Side chains at the interface of a minibinder and a HEPN domain protein

The target is an archaeal HEPN domain-containing protein, possibly a single domain of it. Its site is mostly helical and mixes leucines with polar and charged side chains.

Target sequence: MVNTRAVTPSLHQNYLQKAQECFASAQDAFAKNHWNSCVINAVYSGISAEYALTVFHLSQRCIGERHNEVLQLIRQIKVLPGMDLNKKIQQLSSLLGLKNQAEYEEKLITSNEADLALKHAERFLDWAKELTR

Starting minibinder, 75 residues: QLTLAEVELAIAEEIGDSFDQVLDAESDNMPRAENSAAVRRVLIENGVSDESADRHAGLLSEAETQVEREASGNQ

Modelled complex:
Amino acid sequence: MVNTRAVTPSLHQNYLQKAQECFASAQDAFAKNHWNSCVINAVYSGISAEYALTVFHLSQRCIGERHNEVLQLIRQIKVLPGMDLNKKIQQLSSLLGLKNQAEYEEKLITSNEADLALKHAERFLDWAKELTR
Amino acid sequence: QLTLAEVELAIAEEIGDSFDQVLDAESDNMPRAENSAAVRRVLIENGVSDESADRHAGLLSEAETQVEREASGNQ
């Protein structure tokens, strides 16, 4: 069971704005070779974009920060005809998989890890914008 | 057990800047087996041996299956 908070669907726009701002910060960090900061911002861009999607389509968002709950809630959007979320869920999961290393673990993020995070965040944000028009 | 990000990073180490081709080769609307074949094809086109391409595509498919289980709430 996923713990969620009800949110008025039109407020999805605020989550899109947060996602875009975090993505722009991730791009700037990447250009400066700030790999750890890049991943942190890319991850929060992905989370905010997921909130925009579930607020728009389901009128709710996850309360907790657990990755499996984030992935489980977005999967419920499958009520859209012909929509396949599997690839986008994979992209989001890969992005979230870098979160602990960027935030807590002693190893530094590499340029390849930052590049992967940025690519996943960009594709996910573009898709979220398309699905919340 | 390798995470999806770890497998993707191993692939990126093999083909460098061409990694975008892997991300773009998979389709939202294709079965997993067709996506795995597409990834294998991109790896081979980028000079990866048949054996290494099969191994990486297999690892990627396994990691994607694990994500699907996690997203479905299966234990």

Every structure and every effect on binding described here comes from computation, with nothing measured.

The binder's first helix lies against target Ser94, Leu98 and Leu116, and its second faces target Lys119 and Arg123. A loop reaches target Asp84 and Lys87, while the fourth helix runs past target Gln90, Ser93 and Leu71. Each mutant is compared with the parent sequence, the best design so far, and its swaps are kept only if it ranks higher.

Glu64 to Asp with Glu68 to Gln is predicted to be damaging. In the fourth helix, Asp64 still touches target Gln90, and Gln68 gains hydrogen bonds to target Arg75 and Asn86. However, binder Asp28 loses target Lys87 and binder Val67 loses target Gln90, which may outweigh the gains.

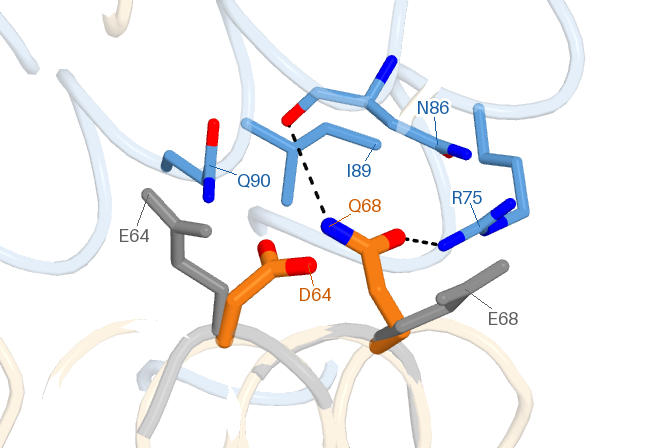
Glu68 to Gln and Glu64 to Asp, old side chains gray and new orange, with target Arg75, Asn86 and Gln90 in blue. Each close-up shows one of several predicted models, with close polar atoms joined by dashes; a bond that most other predictions lack is treated as absent in the text.

Ala5 to Ile with Val67 to Leu ranks lower. Both larger side chains reach more of the target, but binder Leu4, Glu8 and Glu70 give up contacts. Extra bulk may keep neighbors from settling.

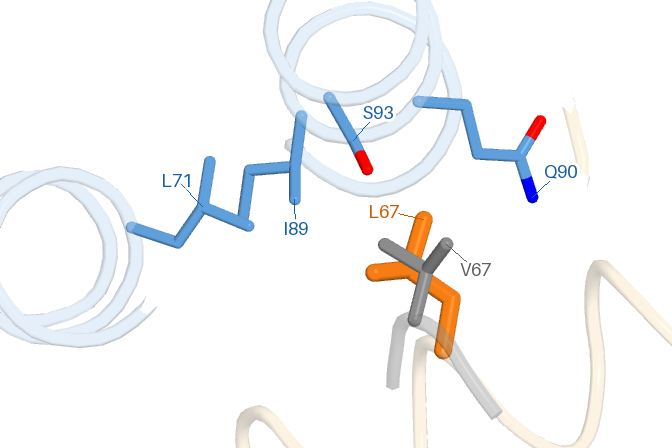
Val67 to Leu beside target Ile89, Gln90 and Ser93.

Swapping Val67 to Asn and Ala71 to Val is expected to hurt. Asn67 trades packing on target Gln90 and Ser93 for a hydrogen bond to that serine. Val71 adds contact with target Arg75 and Ile89, but the backbone hydrogen bond between binder Glu70 and target Gln72 disappears.

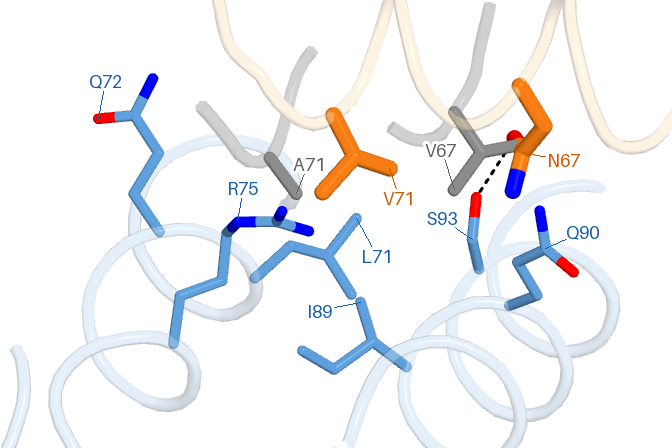
Ala71 to Val and Val67 to Asn near target Leu71, Arg75 and Ser93.

With Glu64 to Leu and Glu68 to Arg, the modelled interface deteriorates sharply. Leu64 still meets target Gln90, which Arg68 only grazes, and the binder's loop loses its packing on target Lys87. Removing two acids and adding a base plausibly suits this positively charged neighborhood poorly.

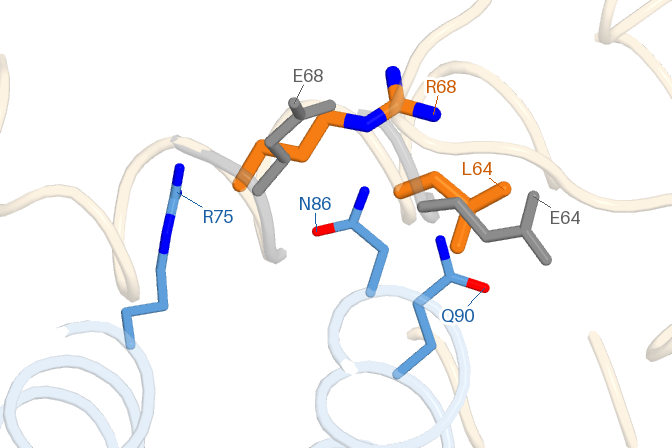
Glu68 to Arg and Glu64 to Leu with target Arg75, Asn86 and Gln90.

Leu4 to Phe with Ser72 to Lys is expected to reduce affinity. The ring, in the first helix, touches target Gln90 and Ser94 just as leucine does. Lys72 brings a positive charge beside target Arg75, a likely source of repulsion.

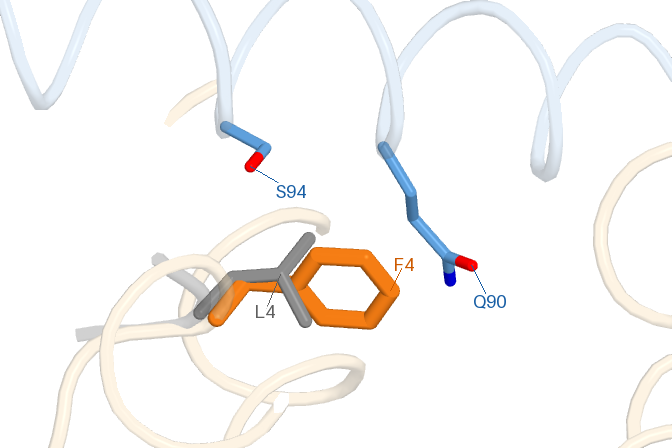
Leu4 to Phe beside target Gln90 and Ser94.

The mutant combining Asp28 to Ser and Val67 to Glu ranks far lower. In the loop, serine gives up the aspartate's packing on target Asp84 and Lys87. Glu67, like asparagine earlier, hydrogen bonds to target Ser93 but loses valine's nonpolar packing.

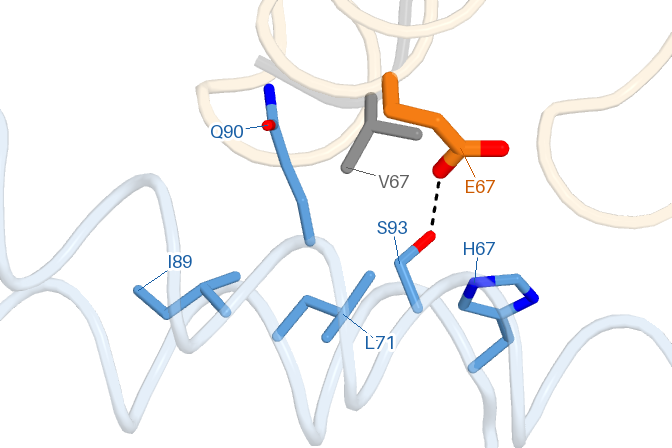
Val67 to Glu near target Gln90 and Ser93.

Glu8 to Asp with Leu23 to Ser is predicted to be very damaging, and no reliable binding arrangement emerges. In the parent sequence, Glu8 hydrogen bonds to target Ser94 and His120, while Leu23 rests against target Lys119 and Arg123. The shorter replacements may fail to reach these partners.

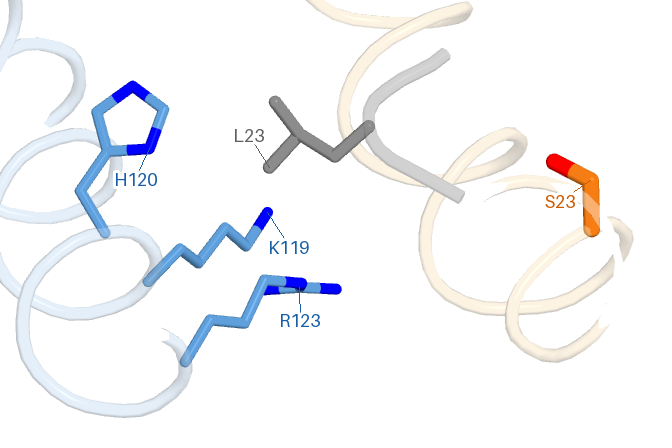
Leu23 to Ser, laid onto the parent's pose, with target Lys119, His120 and Arg123.

Glu8 to Lys with Glu68 to Leu is expected to hurt greatly. The binder cannot be placed with confidence. Since Glu68 hardly meets the target, suspicion falls on the charge reversal at binder position 8, where lysine cannot accept hydrogen bonds as glutamate does.

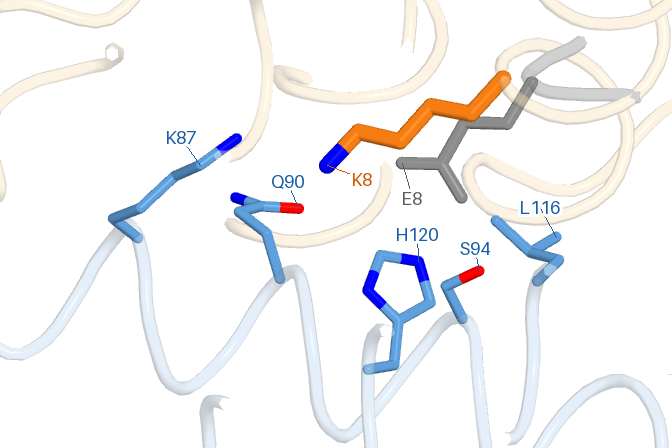
Glu8 to Lys, laid onto the parent's pose, near target Ser94, Leu116 and His120.

With Ala5 to Pro and Leu23 to Phe, the modelled interface improves. Proline, which is often accommodated near a helix's start, adds target Gly97 to alanine's contacts. In the second helix, Phe23 keeps target Arg123, exchanges target Lys119 for His120, and makes a backbone hydrogen bond to target Lys87. A flat ring may suit the flat histidine and arginine groups. Binder Asp28 also gains contacts with target Leu85 and Asn86. Both swaps enter the parent sequence and share the credit.

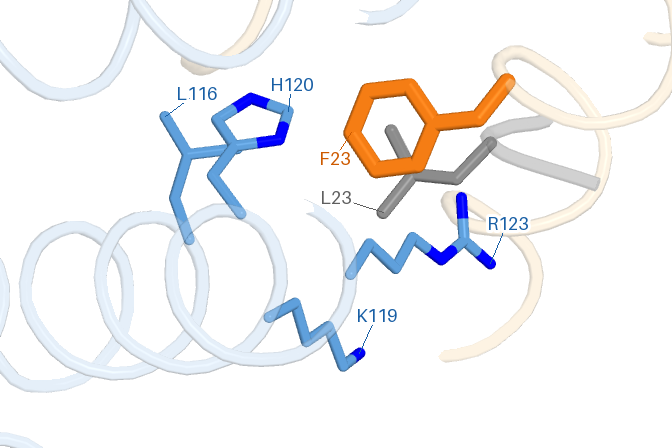
Leu23 to Phe among target Lys119, His120 and Arg123.

Ala12 to Lys with Glu68 to Trp is predicted to be advantageous. Where alanine makes no lasting contact, Lys12 reaches from the first helix to target Asn112 and forms a salt bridge with target Asp115, despite the nearby positive charge of target Lys119. That target lysine gains a salt bridge with binder Asp17. Trp68 replaces a hydrogen bond to target Asn86 with packing against target Arg75. Both swaps are carried forward.

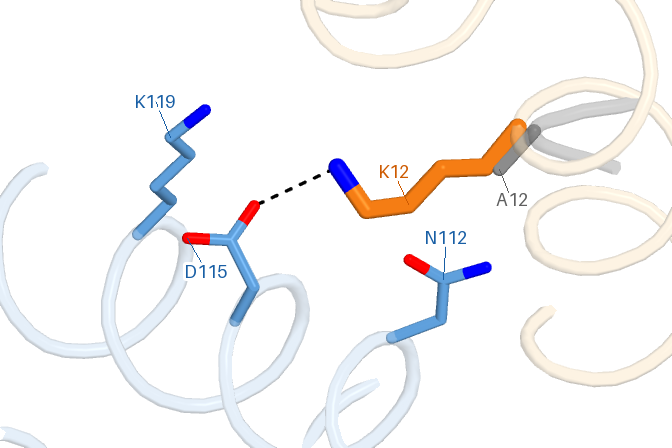
Ala12 to Lys with target Asn112, Asp115 and Lys119.

Asp28 to Arg with Gly73 to Ser ranks far lower, leaving the pose uncertain. Gly73 only brushes the target, whereas Asp28 hydrogen bonds to the backbone of target Leu85, Asn86 and Lys87. A long, positive arginine probably cannot take over from a short carboxylate there.

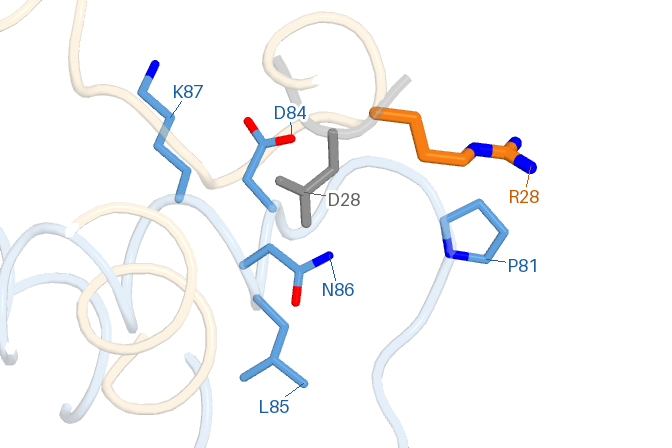
Asp28 to Arg, laid onto the parent's pose, by target Asp84, Leu85, Asn86 and Lys87.

Trp68 to Glu with Ser72 to Ala is predicted to be tolerated, with little net change. Packing on target Arg75 goes, as does the salt bridge from binder Asp24 to target Arg123, while binder Glu70 picks up target Asn68 and Leu71. Tryptophan thus looks dispensable, although the accompanying swap blurs the comparison. The parent sequence stands.

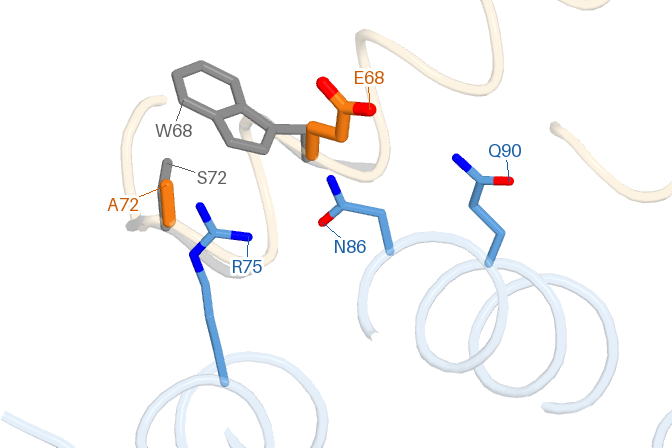
Trp68 to Glu and Ser72 to Ala near target Arg75, Asn86 and Gln90.

Swapping Leu4 to Thr and Val67 to Ile is expected to reduce affinity severely. Both original side chains lean on target Gln90, from different helices, so their shapes may matter together. With no dependable pose, contacts cannot explain why such modest changes cost so much.

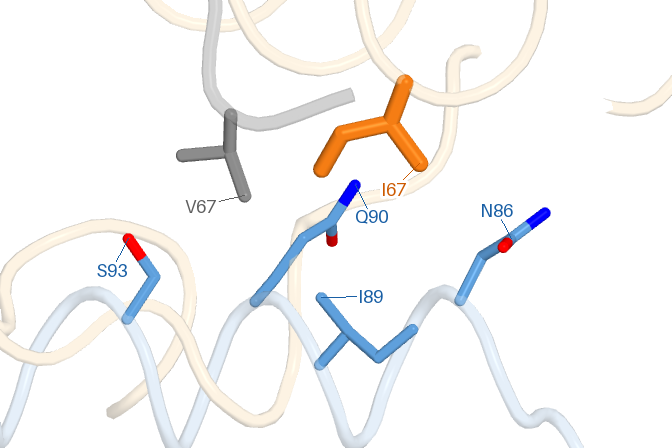
Val67 to Ile, laid onto the parent's pose, beside target Ile89, Gln90 and Ser93.

Ser27 to Asn with Ala71 to Glu ranks lower. Binder position 27 stays at the fringe, and Glu71 gains a salt bridge to target Arg75. Yet binder Asp17 loses its bridge to target Lys119 and binder Glu70 its backbone bond to target Gln72, perhaps the greater cost.

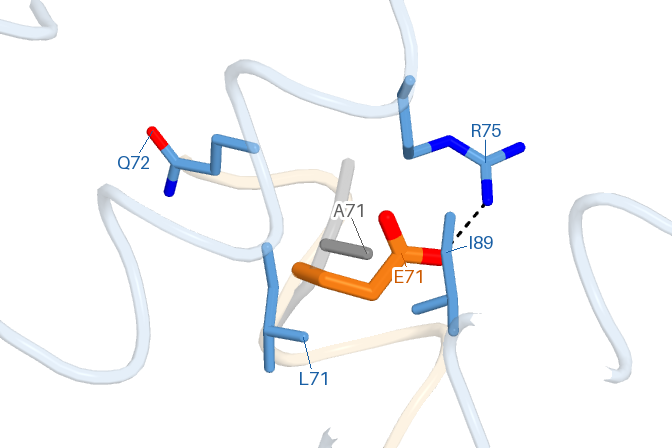
Ala71 to Glu with target Leu71, Gln72 and Arg75.

For Glu8 to Ser with Glu64 to Leu, the modelled interface deteriorates greatly, and the binder's placement is unreliable. Serine can hydrogen bond but is probably too short to link target Ser94 and His120. Leu64, present in an earlier poor mutant, may share the blame.

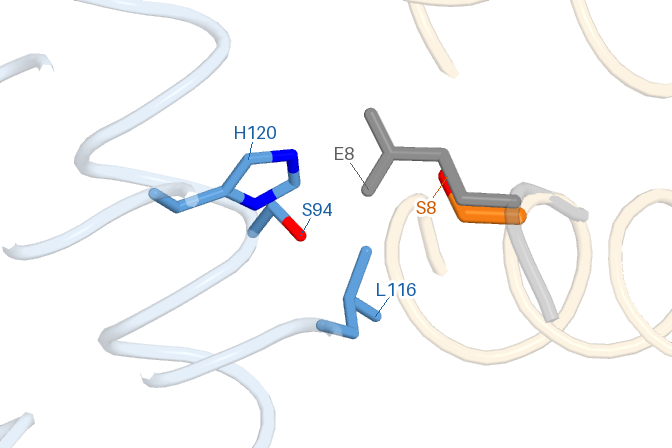
Glu8 to Ser near target Ser94, Leu116 and His120.

Phe23 to His with Glu70 to Gln ranks about level with the parent sequence, which is retained. The backbone hydrogen bonds to target Lys87 and Gln72 survive, and His23 still lies against target His120, though no longer against Arg123. A smaller, more polar ring appears to serve.

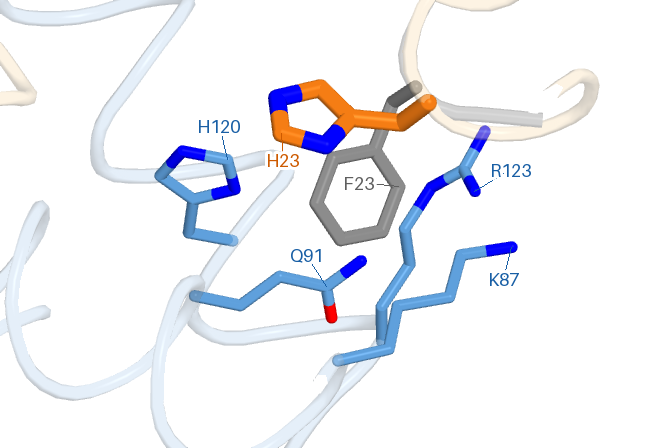
Phe23 to His among target Lys87, His120 and Arg123.

Lys12 to Leu with Phe23 to Leu is predicted to be highly damaging. The binder shifts: Leu12 meets target Gln90, the salt bridge to target Asp115 is gone, and Leu23 finds no stable partner. Leu23 does make contact in the starting design, so the shift may reflect the new hydrophobic side chain at position 12 or the combination.

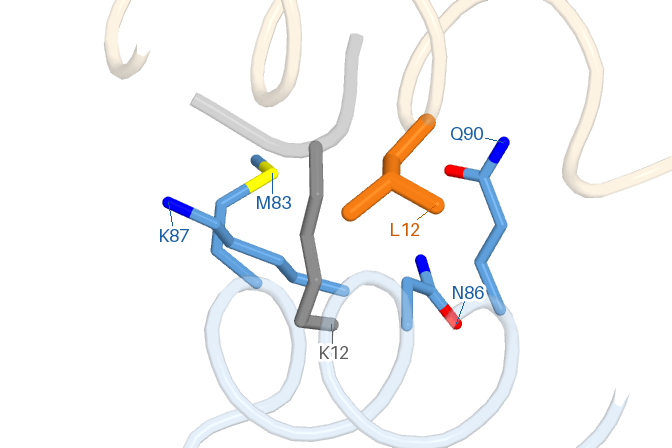
Lys12 to Leu, with the old binder laid onto the new pose, near target Asn86, Lys87 and Gln90.

Glu8 to Ala with Ala71 to Leu is expected to hurt badly. No trustworthy pose results. Alanine cannot supply glutamate's hydrogen bonds, and the new leucine may crowd target Leu71.

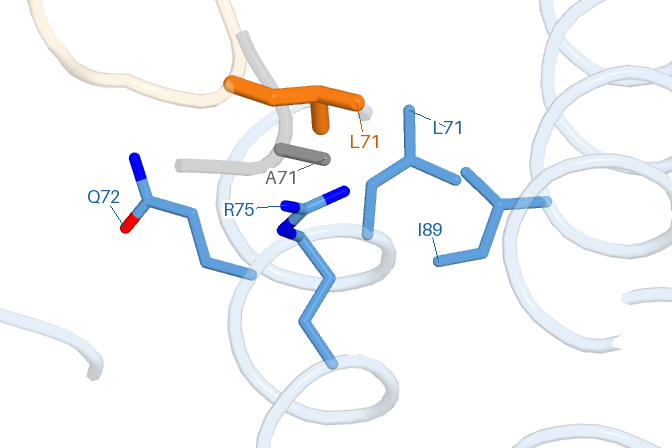
Ala71 to Leu beside target Leu71, Gln72, Arg75 and Ile89.

The best design overall carries Ala5 to Pro, Ala12 to Lys, Leu23 to Phe and Glu68 to Trp. It ranks far higher than the start, and its interface is predicted with confidence.

Final sequence: QLTLPEVELAIKEEIGDSFDQVFDAESDNMPRAENSAAVRRVLIENGVSDESADRHAGLLSEAETQVWREASGNQ

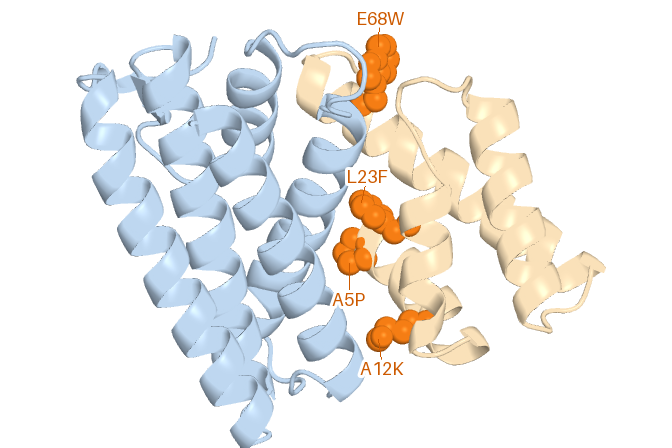
The final complex, target pale blue and binder pale orange, with side chains that differ from the start as orange spheres.

Because the swaps come in pairs, each position's preference is an inference. The predictions most consistently favor glutamate at binder position 8, linking target Ser94 and His120: every mutant lacking it loses a reliable pose. They also favor aspartate at 28 against the target backbone, an aromatic ring at 23 beside target His120, lysine at 12 opposite target Asp115, and proline at 5. Binder Asp20 and Asp24 complement target Lys119 and Arg123, and binder Leu9 and Phe19 cover target Leu116, though none of these is varied.

Elsewhere on the binder, the predictions favor keeping Leu4, Glu64 and Val67 around target Gln90 and a small alanine at 71, while position 68 accepts tryptophan or glutamate. They argue against added positive charge near target Arg75, polar or larger side chains at binder position 67, and new contacts that come at the expense of existing ones.